Researcher: The target is a DUF4926 domain-containing protein from Escherichia marmotae: MIINDTVELLVDIPCKNLKIGSIGVIVELLNDKKGNLYEVEFCNQNGETLTTVALSEKQIKKYLHHSNKT

The starting minibinder is: PSRRERLEELREAASIARETLERVEGASPSKVIALKRNLALLLREVFADNPEALFVFSVGKPKGESPEEKMEASIKAIERYLMFLERLIREAQ

Co-folded model of the target and the binder:
Amino acid sequence: MIINDTVELLVDIPCKNLKIGSIGVIVELLNDKKGNLYEVEFCNQNGETLTTVALSEKQIKKYLHHSNKT
Amino acid sequence: PSRRERLEELREAASIARETLERVEGASPSKVIALKRNLALLLREVFADNPEALFVFSVGKPKGESPEEKMEASIKAIERYLMFLERLIREAQ
């Protein structure tokens, strides 16, 4: 997973008001000693940033658009 | 739009993003934050038909507590928008 990948949340994060299925974007790769972490930005329906959260790879999956390319 | 029209649109958007990066040189933190937000709003309008773009071009407040941290986050965001546009250009060619 790389910067600008769209990801889907696999766990609830109630303190951030984030639920399973929330869609976010990887904005930074955080390679610390405890494993791979990703800074993920979540937005509301208007594109306003709600929060950014550091998440492990097991808390997210790549969101694969089956796109309607025009 | 045709493939050629979409490619021209993408290249114009990337040019605007590059110009925005030039404008941040020497600009105040509040100006940089506004430049990033205005660029994101423009790109969301232009690429509203691409759901991936709507997630990438966020319009929220930048991460950070100080104006300088928010300015740095804003510059990084503009750079990410340009990276995304350049990827789309490569895919459209």
């Amino acid at each position: 997973m790389i910067i600008n990948d769209t990801v889907e949340l696999l766990v609830d994060i109630p303190c951030k008001n984030l639920k399973i299925g929330s869609i976010g974007v990887i904005v930074e790769l955080l390679n610390d000693k405890k494993g791979n972490l990703y800074e993920v930005e979540f937005c509301n329906q208007n594109g306003e940033t709600l929060t950014t959260v550091a998440l492990s790879e097991k808390q997210i999956k790549k969101y694969l658009h089956h796109s309607n390319k025009t | 739009p045709s493939r050629r029209e979409r490619l021209e649109e993408l290249r114009e958007a990337a040019s605007i993003a590059r110009e925005t990066l030039e404008r941040v040189e020497g600009a105040s933190p509040s100006k940089v934050i506004a430049l990033k937000r205005n660029l994101a709003l423009l790109l969301r309008e232009v690429f509203a038909d691409n759901p991936e773009a709507l997630f990438v071009f966020s319009v929220g407040k930048p991460k950070g507590e100080s104006p300088e941290e928010k300015m740095e986050a804003s510059i990084k965001a503009i750079e990410r928008y340009l990276m995304f546009l350049e990827r789309l250009i490569r895919e459209a060619q």

Where do they meet?

Modeller: On the target's strands and adjoining loops, where hydrophobic I3, I23, V25 and V27 lie among polar residues such as N4 and acidic E39, E41 and E48. The binder mainly uses helices 3 and 4 and the loop between them. All structures and binding outcomes here are computed, not measured.

Researcher: What does R6→N/F55→L/K61→E/F84→P do to the binder?

Modeller: F55 in helix 3 rests against target T6 and I23, and F84 in helix 4 against target N4. Loop residue K61 grazes target T49, while R6 has no steady contact. Predicted binding is reduced, with no reliable pose. Proline may distort helix 4, though the edits cannot be separated.

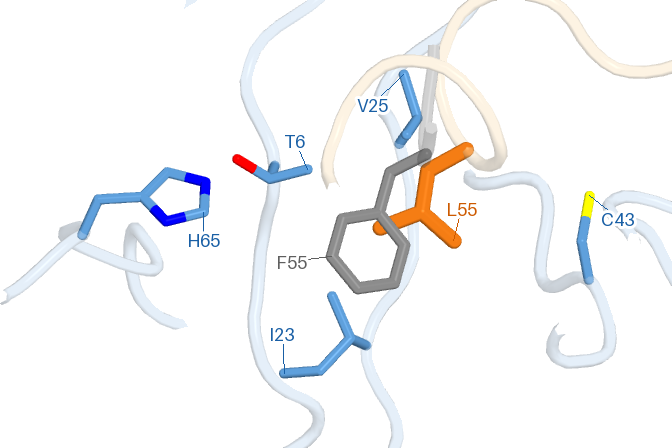
F55→L near target T6 and I23, with the old side chain gray, the new one orange and target residues blue. These views use one predicted model apiece and draw its polar contacts as dashes; only those that persist from model to model count as bonds in the text.

Researcher: And F55→L/K61→R/R80→H?

Modeller: Besides F55 and K61, this changes R80 in helix 4, which lies against target I3 and V27 and has a backbone hydrogen bond with target N4. The predicted loss is large. No placement is convincing; the shorter side chains at 55 and 80 may cover less hydrophobic surface.

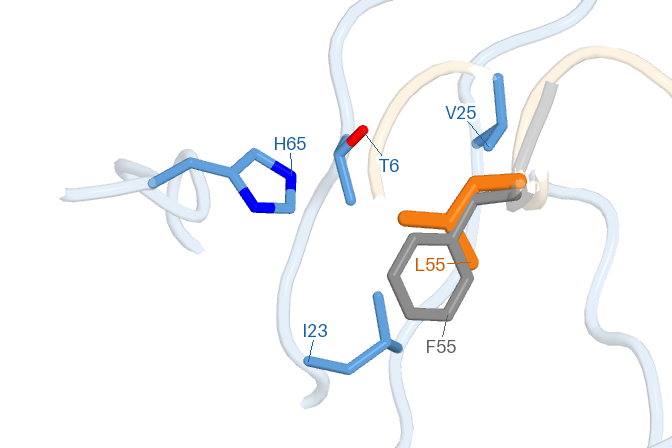
F55→L, overlaid on the earlier pose, near target T6 and I23.

Researcher: What about P51→E/V56→I/R80→F?

Modeller: In helix 3, P51 touches target H65 and V56 brushes target N4 and V25. Replacing them along with R80 is predicted to diminish binding greatly. The pose is uncertain, but a rigid ring may substitute poorly for arginine's flexible, charged chain.

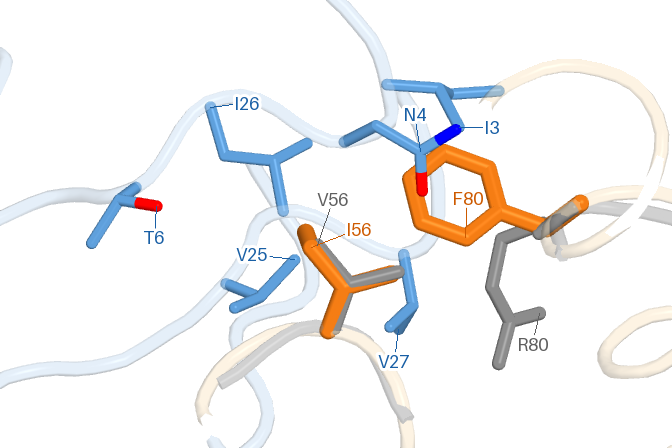
R80→F/V56→I, overlaid on the earlier pose, near target I3, N4 and V27.

Researcher: How does V59→R/G60→H/R80→Y fare?

Modeller: Loop residue V59 contacts target G47 and E48, bonding backbone to backbone with G47, and binder G60 skims the same stretch. Predicted binding is sharply reduced, without a dependable pose. Bulkier residues could crowd the loop, and R80 is lost again.

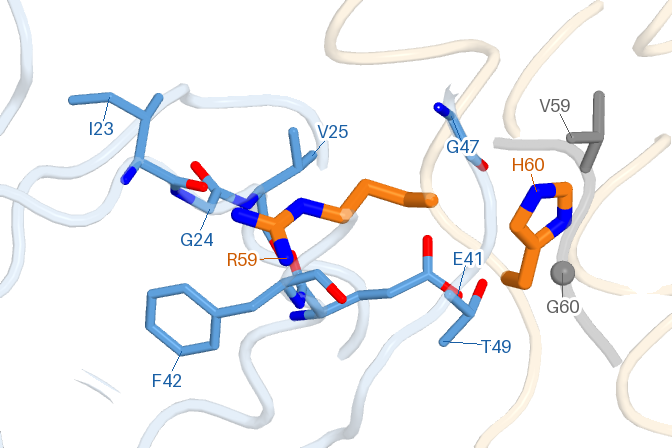
V59→R/G60→H, overlaid on the earlier pose, near target E41 and G47.

Researcher: And P51→K/E52→K/R80→Q/F84→L?

Modeller: E52 in helix 3 only grazes target N4 and T6; the other three touch target H65, I3, V27 and N4. This gives a large predicted loss and no trustworthy pose. Disturbing both helix 4 contacts is a plausible cause.

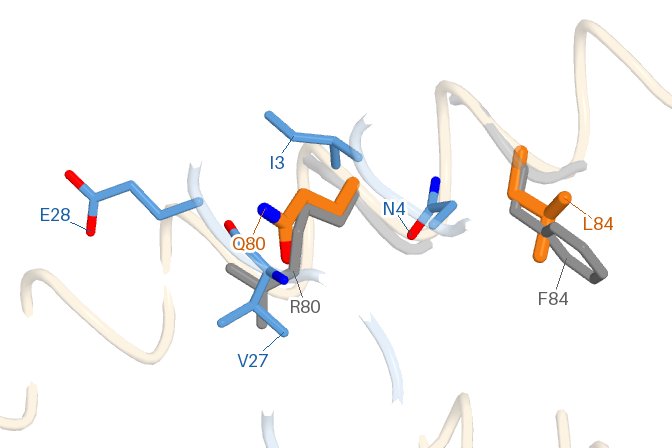
R80→Q/F84→L, overlaid on the earlier pose, near target I3, N4 and V27.

Researcher: What about E52→Q alone?

Modeller: That swaps the acid near target N4 and T6 for a similarly sized amide. Predicted binding is improved, and this replaces the starting design as the running best. Q52 settles against target H65. The binder loop also shifts: V59 leaves target G47 for V25 and E41, and G60's backbone replaces S58 in bonding to target E41. Shedding a negative charge probably helps at this spot on an acidic target.

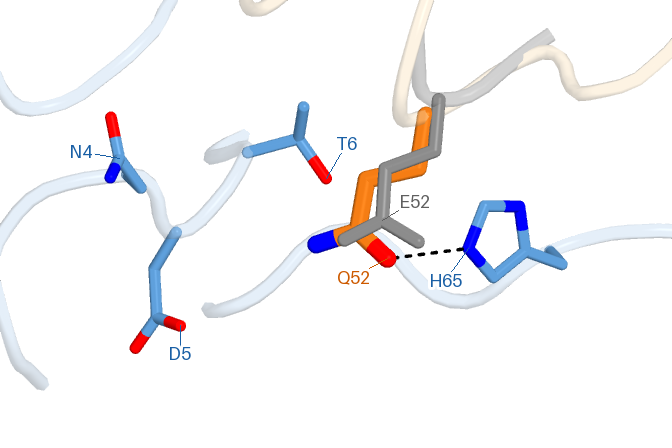
E52→Q near target N4, D5, T6 and H65.

Researcher: With Q52 in place, what does F84→M do?

Modeller: It replaces the ring against target N4 with a flexible chain. Predicted binding is greatly reduced, and no clear pose emerges. This single edit isolates F84's importance: its flat face may fit the asparagine in a way that hydrophobicity alone cannot.

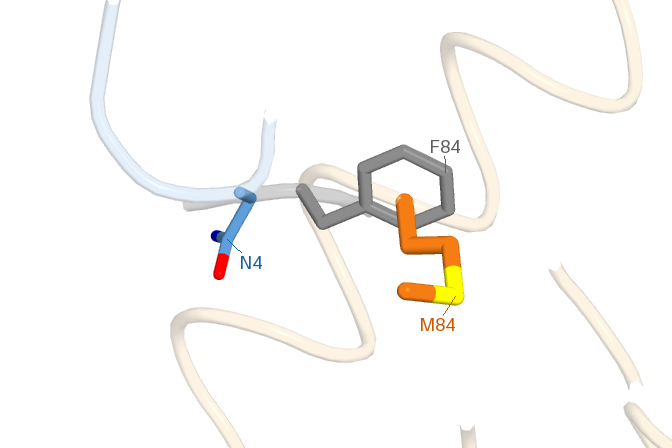
F84→M beside target N4.

Researcher: And V59→P/G60→D/F84→A/R87→S?

Modeller: V59 now touches target V25, V27 and E41, G60 bonds to that glutamate, and F84 covers target N4. R87 in helix 4 forms a salt bridge with target D5. The step brings a large predicted loss and an unresolved pose. Losing F84 might suffice, and the new aspartate could repel target E41.

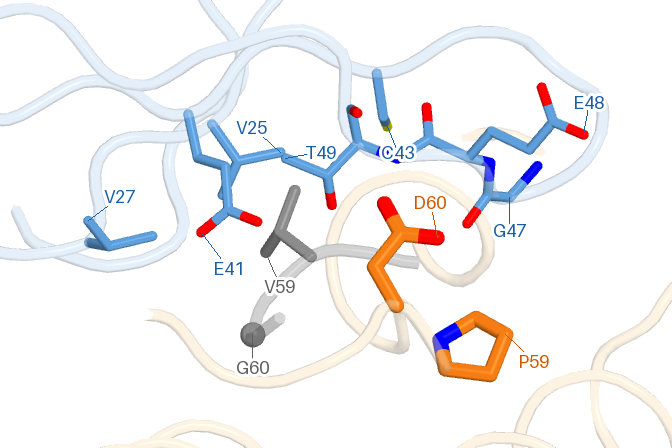
V59→P/G60→D, overlaid on the earlier pose, near target V25, V27 and E41.

Researcher: What happens with Q52→S/K63→S/F84→L?

Modeller: Q52 and F84 meet target H65 and N4, while loop residue K63 pairs with target E39 and hydrogen-bonds to target T52. The edits are predicted to diminish binding severely. With no reliable pose, I can only suspect the missing ring and salt bridge.

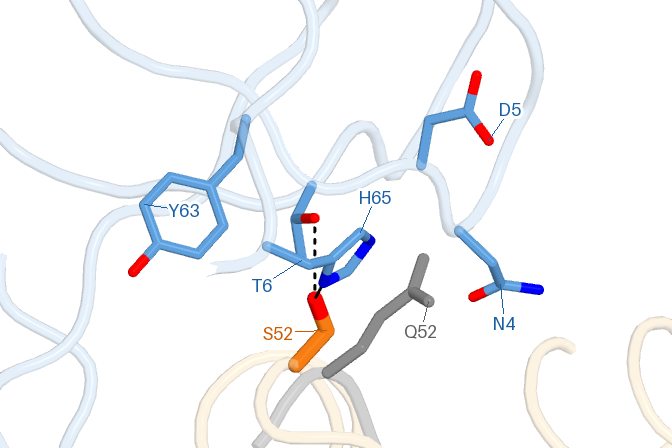
Q52→S near target N4, Y63 and H65.

Researcher: And V56→A/V59→G/M83→L/R87→L?

Modeller: V56 contacts target N4, and M83 in helix 4 contacts target I3; V59 and R87 sit as before. Predicted binding falls steeply, leaving the placement uncertain. Trimming both valines probably removes packing, and leucine cannot form a salt bridge with target D5.

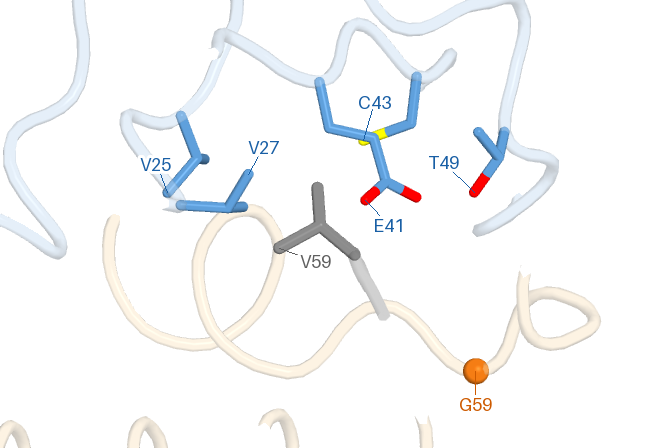
V59→G, overlaid on the earlier pose, near target V25, V27 and E41.

Researcher: How about P51→E/Q52→T/S58→M/V59→N?

Modeller: P51 now only brushes target H65, which binder Q52 rests against. S58 skims target C43, G47 and T49, and V59 meets the target's valines. The predicted loss is large, with no credible pose. Polar asparagine may suit those valines poorly, but any of the edits could contribute.

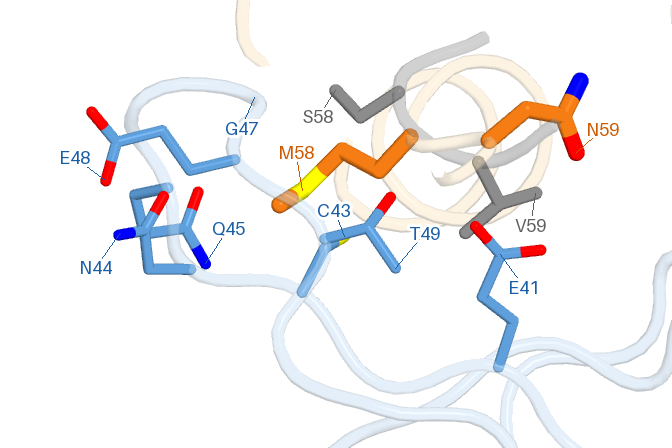
V59→N/S58→M, overlaid on the earlier pose, near target E41, C43 and G47.

Researcher: And Q52→E/V56→A/V59→T/F84→M?

Modeller: Between them, these residues touch target H65, N4, V25, V27 and E41. Predicted binding is much reduced. No pose is dependable, but the result fits the single edits: it undoes E52→Q and repeats F84→M.

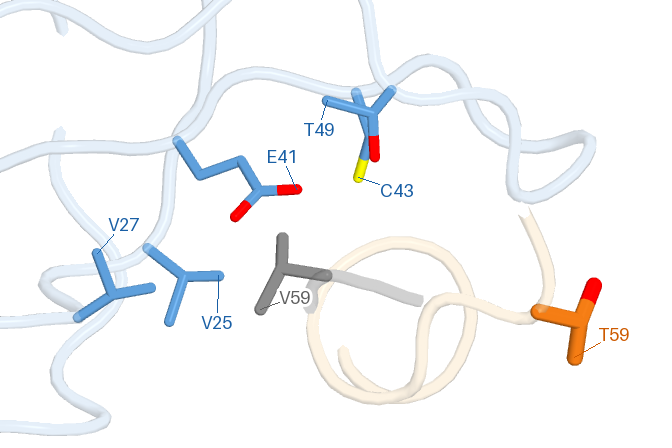
V59→T, overlaid on the earlier pose, near target V25, V27 and E41.

Researcher: What does P1→M/P51→E/F55→Y/Y81→H do?

Modeller: P51 grazes target H65, F55 lies on target T6 and I23, and P1 and Y81 have no steady contact. It is a predicted gain and becomes the running best. E51 hydrogen-bonds to target Y63 and H65. Y55 keeps the ring's packing and adds a hydrogen bond to target Q45. Binder Q52 gains a bond to target N4's backbone, while binder K61 loses a backbone bond with target E41. M1 and H81 stay out of contact. The new polar contacts probably help, though no edit is isolated, and P51→E also appears in two losing steps.

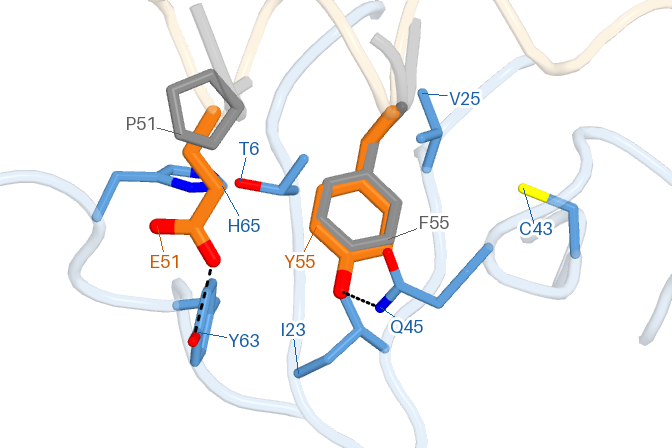
F55→Y/P51→E near target T6, I23, Q45, Y63 and H65.

Researcher: And E5→A/K31→E/N38→A?

Modeller: E5 in helix 1, and K31 and N38 in helix 2, make no steady target contact. The step is predicted to boost binding and is carried forward. The new residues make none either, but binder S58 regains its bond to target E41, and binder V59 returns from target V25 and E41 to G47. Y55 loses its bond to target Q45. The effect may be indirect; the contacts do not clearly explain it.

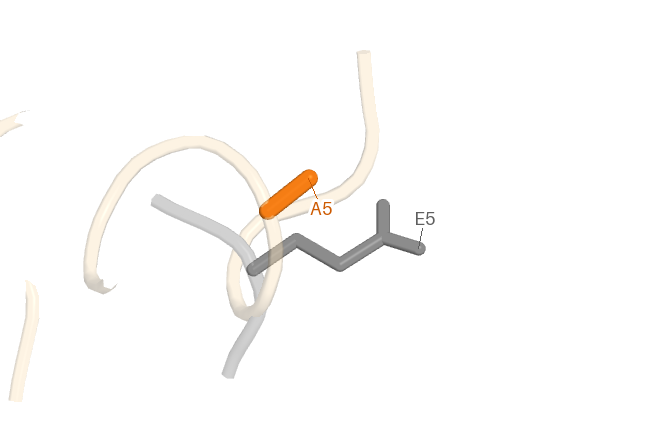
E5→A, with no target residue close enough to draw.

Researcher: What about S58→K alone?

Modeller: S58 is the loop serine hydrogen-bonded to target E41. Predicted binding is reduced, even though K58 forms a salt bridge with that glutamate and touches target C43. Binder E51 gains packing with target Y63, but binder R44 loses its bond to target Q45's backbone, and V59 loses contact with target E48. The longer chain may unsettle its neighbours more than the charge pair repays.

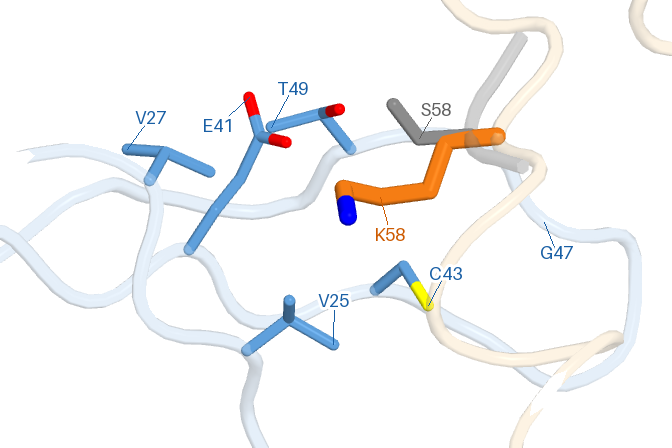
S58→K near target E41 and C43.

Researcher: And R23→A/V24→A/V46→A/A92→L?

Modeller: These lie in helices 1, 2 and 4, none in steady contact with the target. Predicted binding is improved, making this the running best. The contacts are unchanged and offer no explanation. Alanine favors helices more than valine does, so a steadier fold is one possibility.

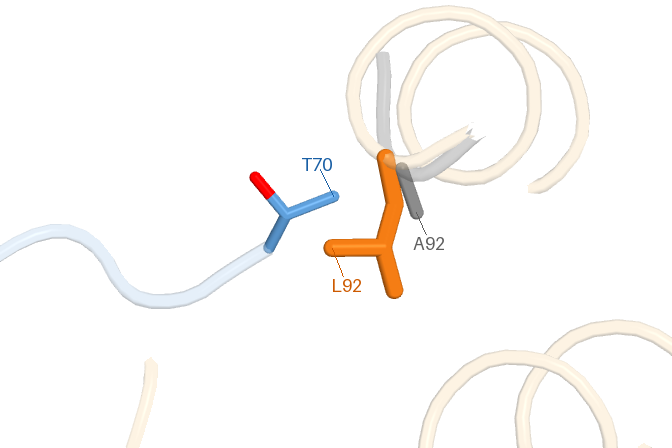
A92→L near target T70.

Researcher: How does R37→T/Y55→F/V59→I/R87→A fare?

Modeller: R37 in helix 2 pairs with target E48, and R87 with target D5, though it also sits near the target's positive K62. Y55 touches target T6, I23 and H65, and V59 target G47 and E48. The result is a large predicted loss. I59 keeps valine's contacts, F55 loses target H65, and T37 and A87 make no steady contact. Removing both salt bridges is the likeliest cause.

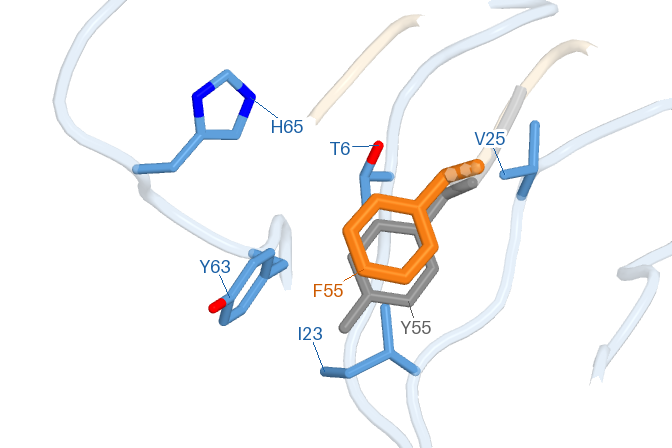
Y55→F near target T6, I23 and H65.

Researcher: Which design is best overall?

Modeller: The one carrying E52→Q, P1→M/P51→E/F55→Y/Y81→H, E5→A/K31→E/N38→A and R23→A/V24→A/V46→A/A92→L. Its predicted binding is greatly improved over the start, and its interface is modelled with confidence.

Its sequence is: MSRRARLEELREAASIARETLEAAEGASPSEVIALKRALALLLREAFADNEQALYVFSVGKPKGESPEEKMEASIKAIERHLMFLERLIRELQ

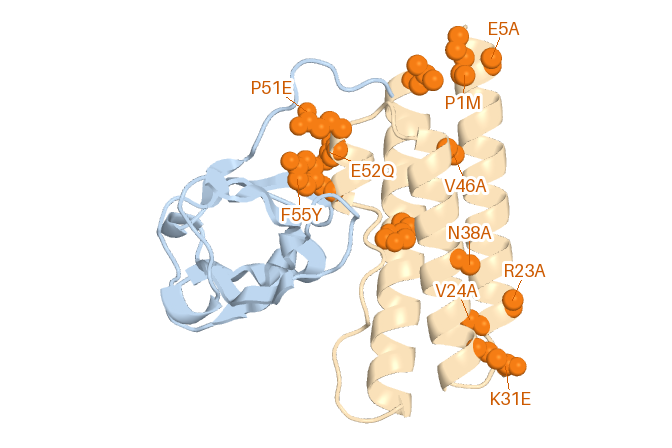
The final complex, with the target pale blue, the binder pale orange and side chains that differ from the start as orange spheres.

Researcher: So what does this target want from a binder?

Modeller: On helix 4, the predictions favor phenylalanine at 84 against target N4, and long side chains, R80 and M83, over target I3. Every step replacing F84 or R80 is a predicted loss, though only F84 is changed alone.

On helix 3, they favor neutral Q52 over glutamate, along with a hydrogen-bonding E51 beside target H65, tyrosine at 55 over target T6 and I23, and V56 against target N4. In the loop, they favor small, polar S58 at target E41, with V59 lying along target G47 and E48. Positive R37, K63 and R87 pair with target E48, E39 and D5, respectively.

The predictions argue against removing the ring at 84, stripping those positive charges, or remodelling several contacts at once. They also disfavor lysine at 58: on this acidic surface, an extra salt bridge does not by itself bring a predicted gain.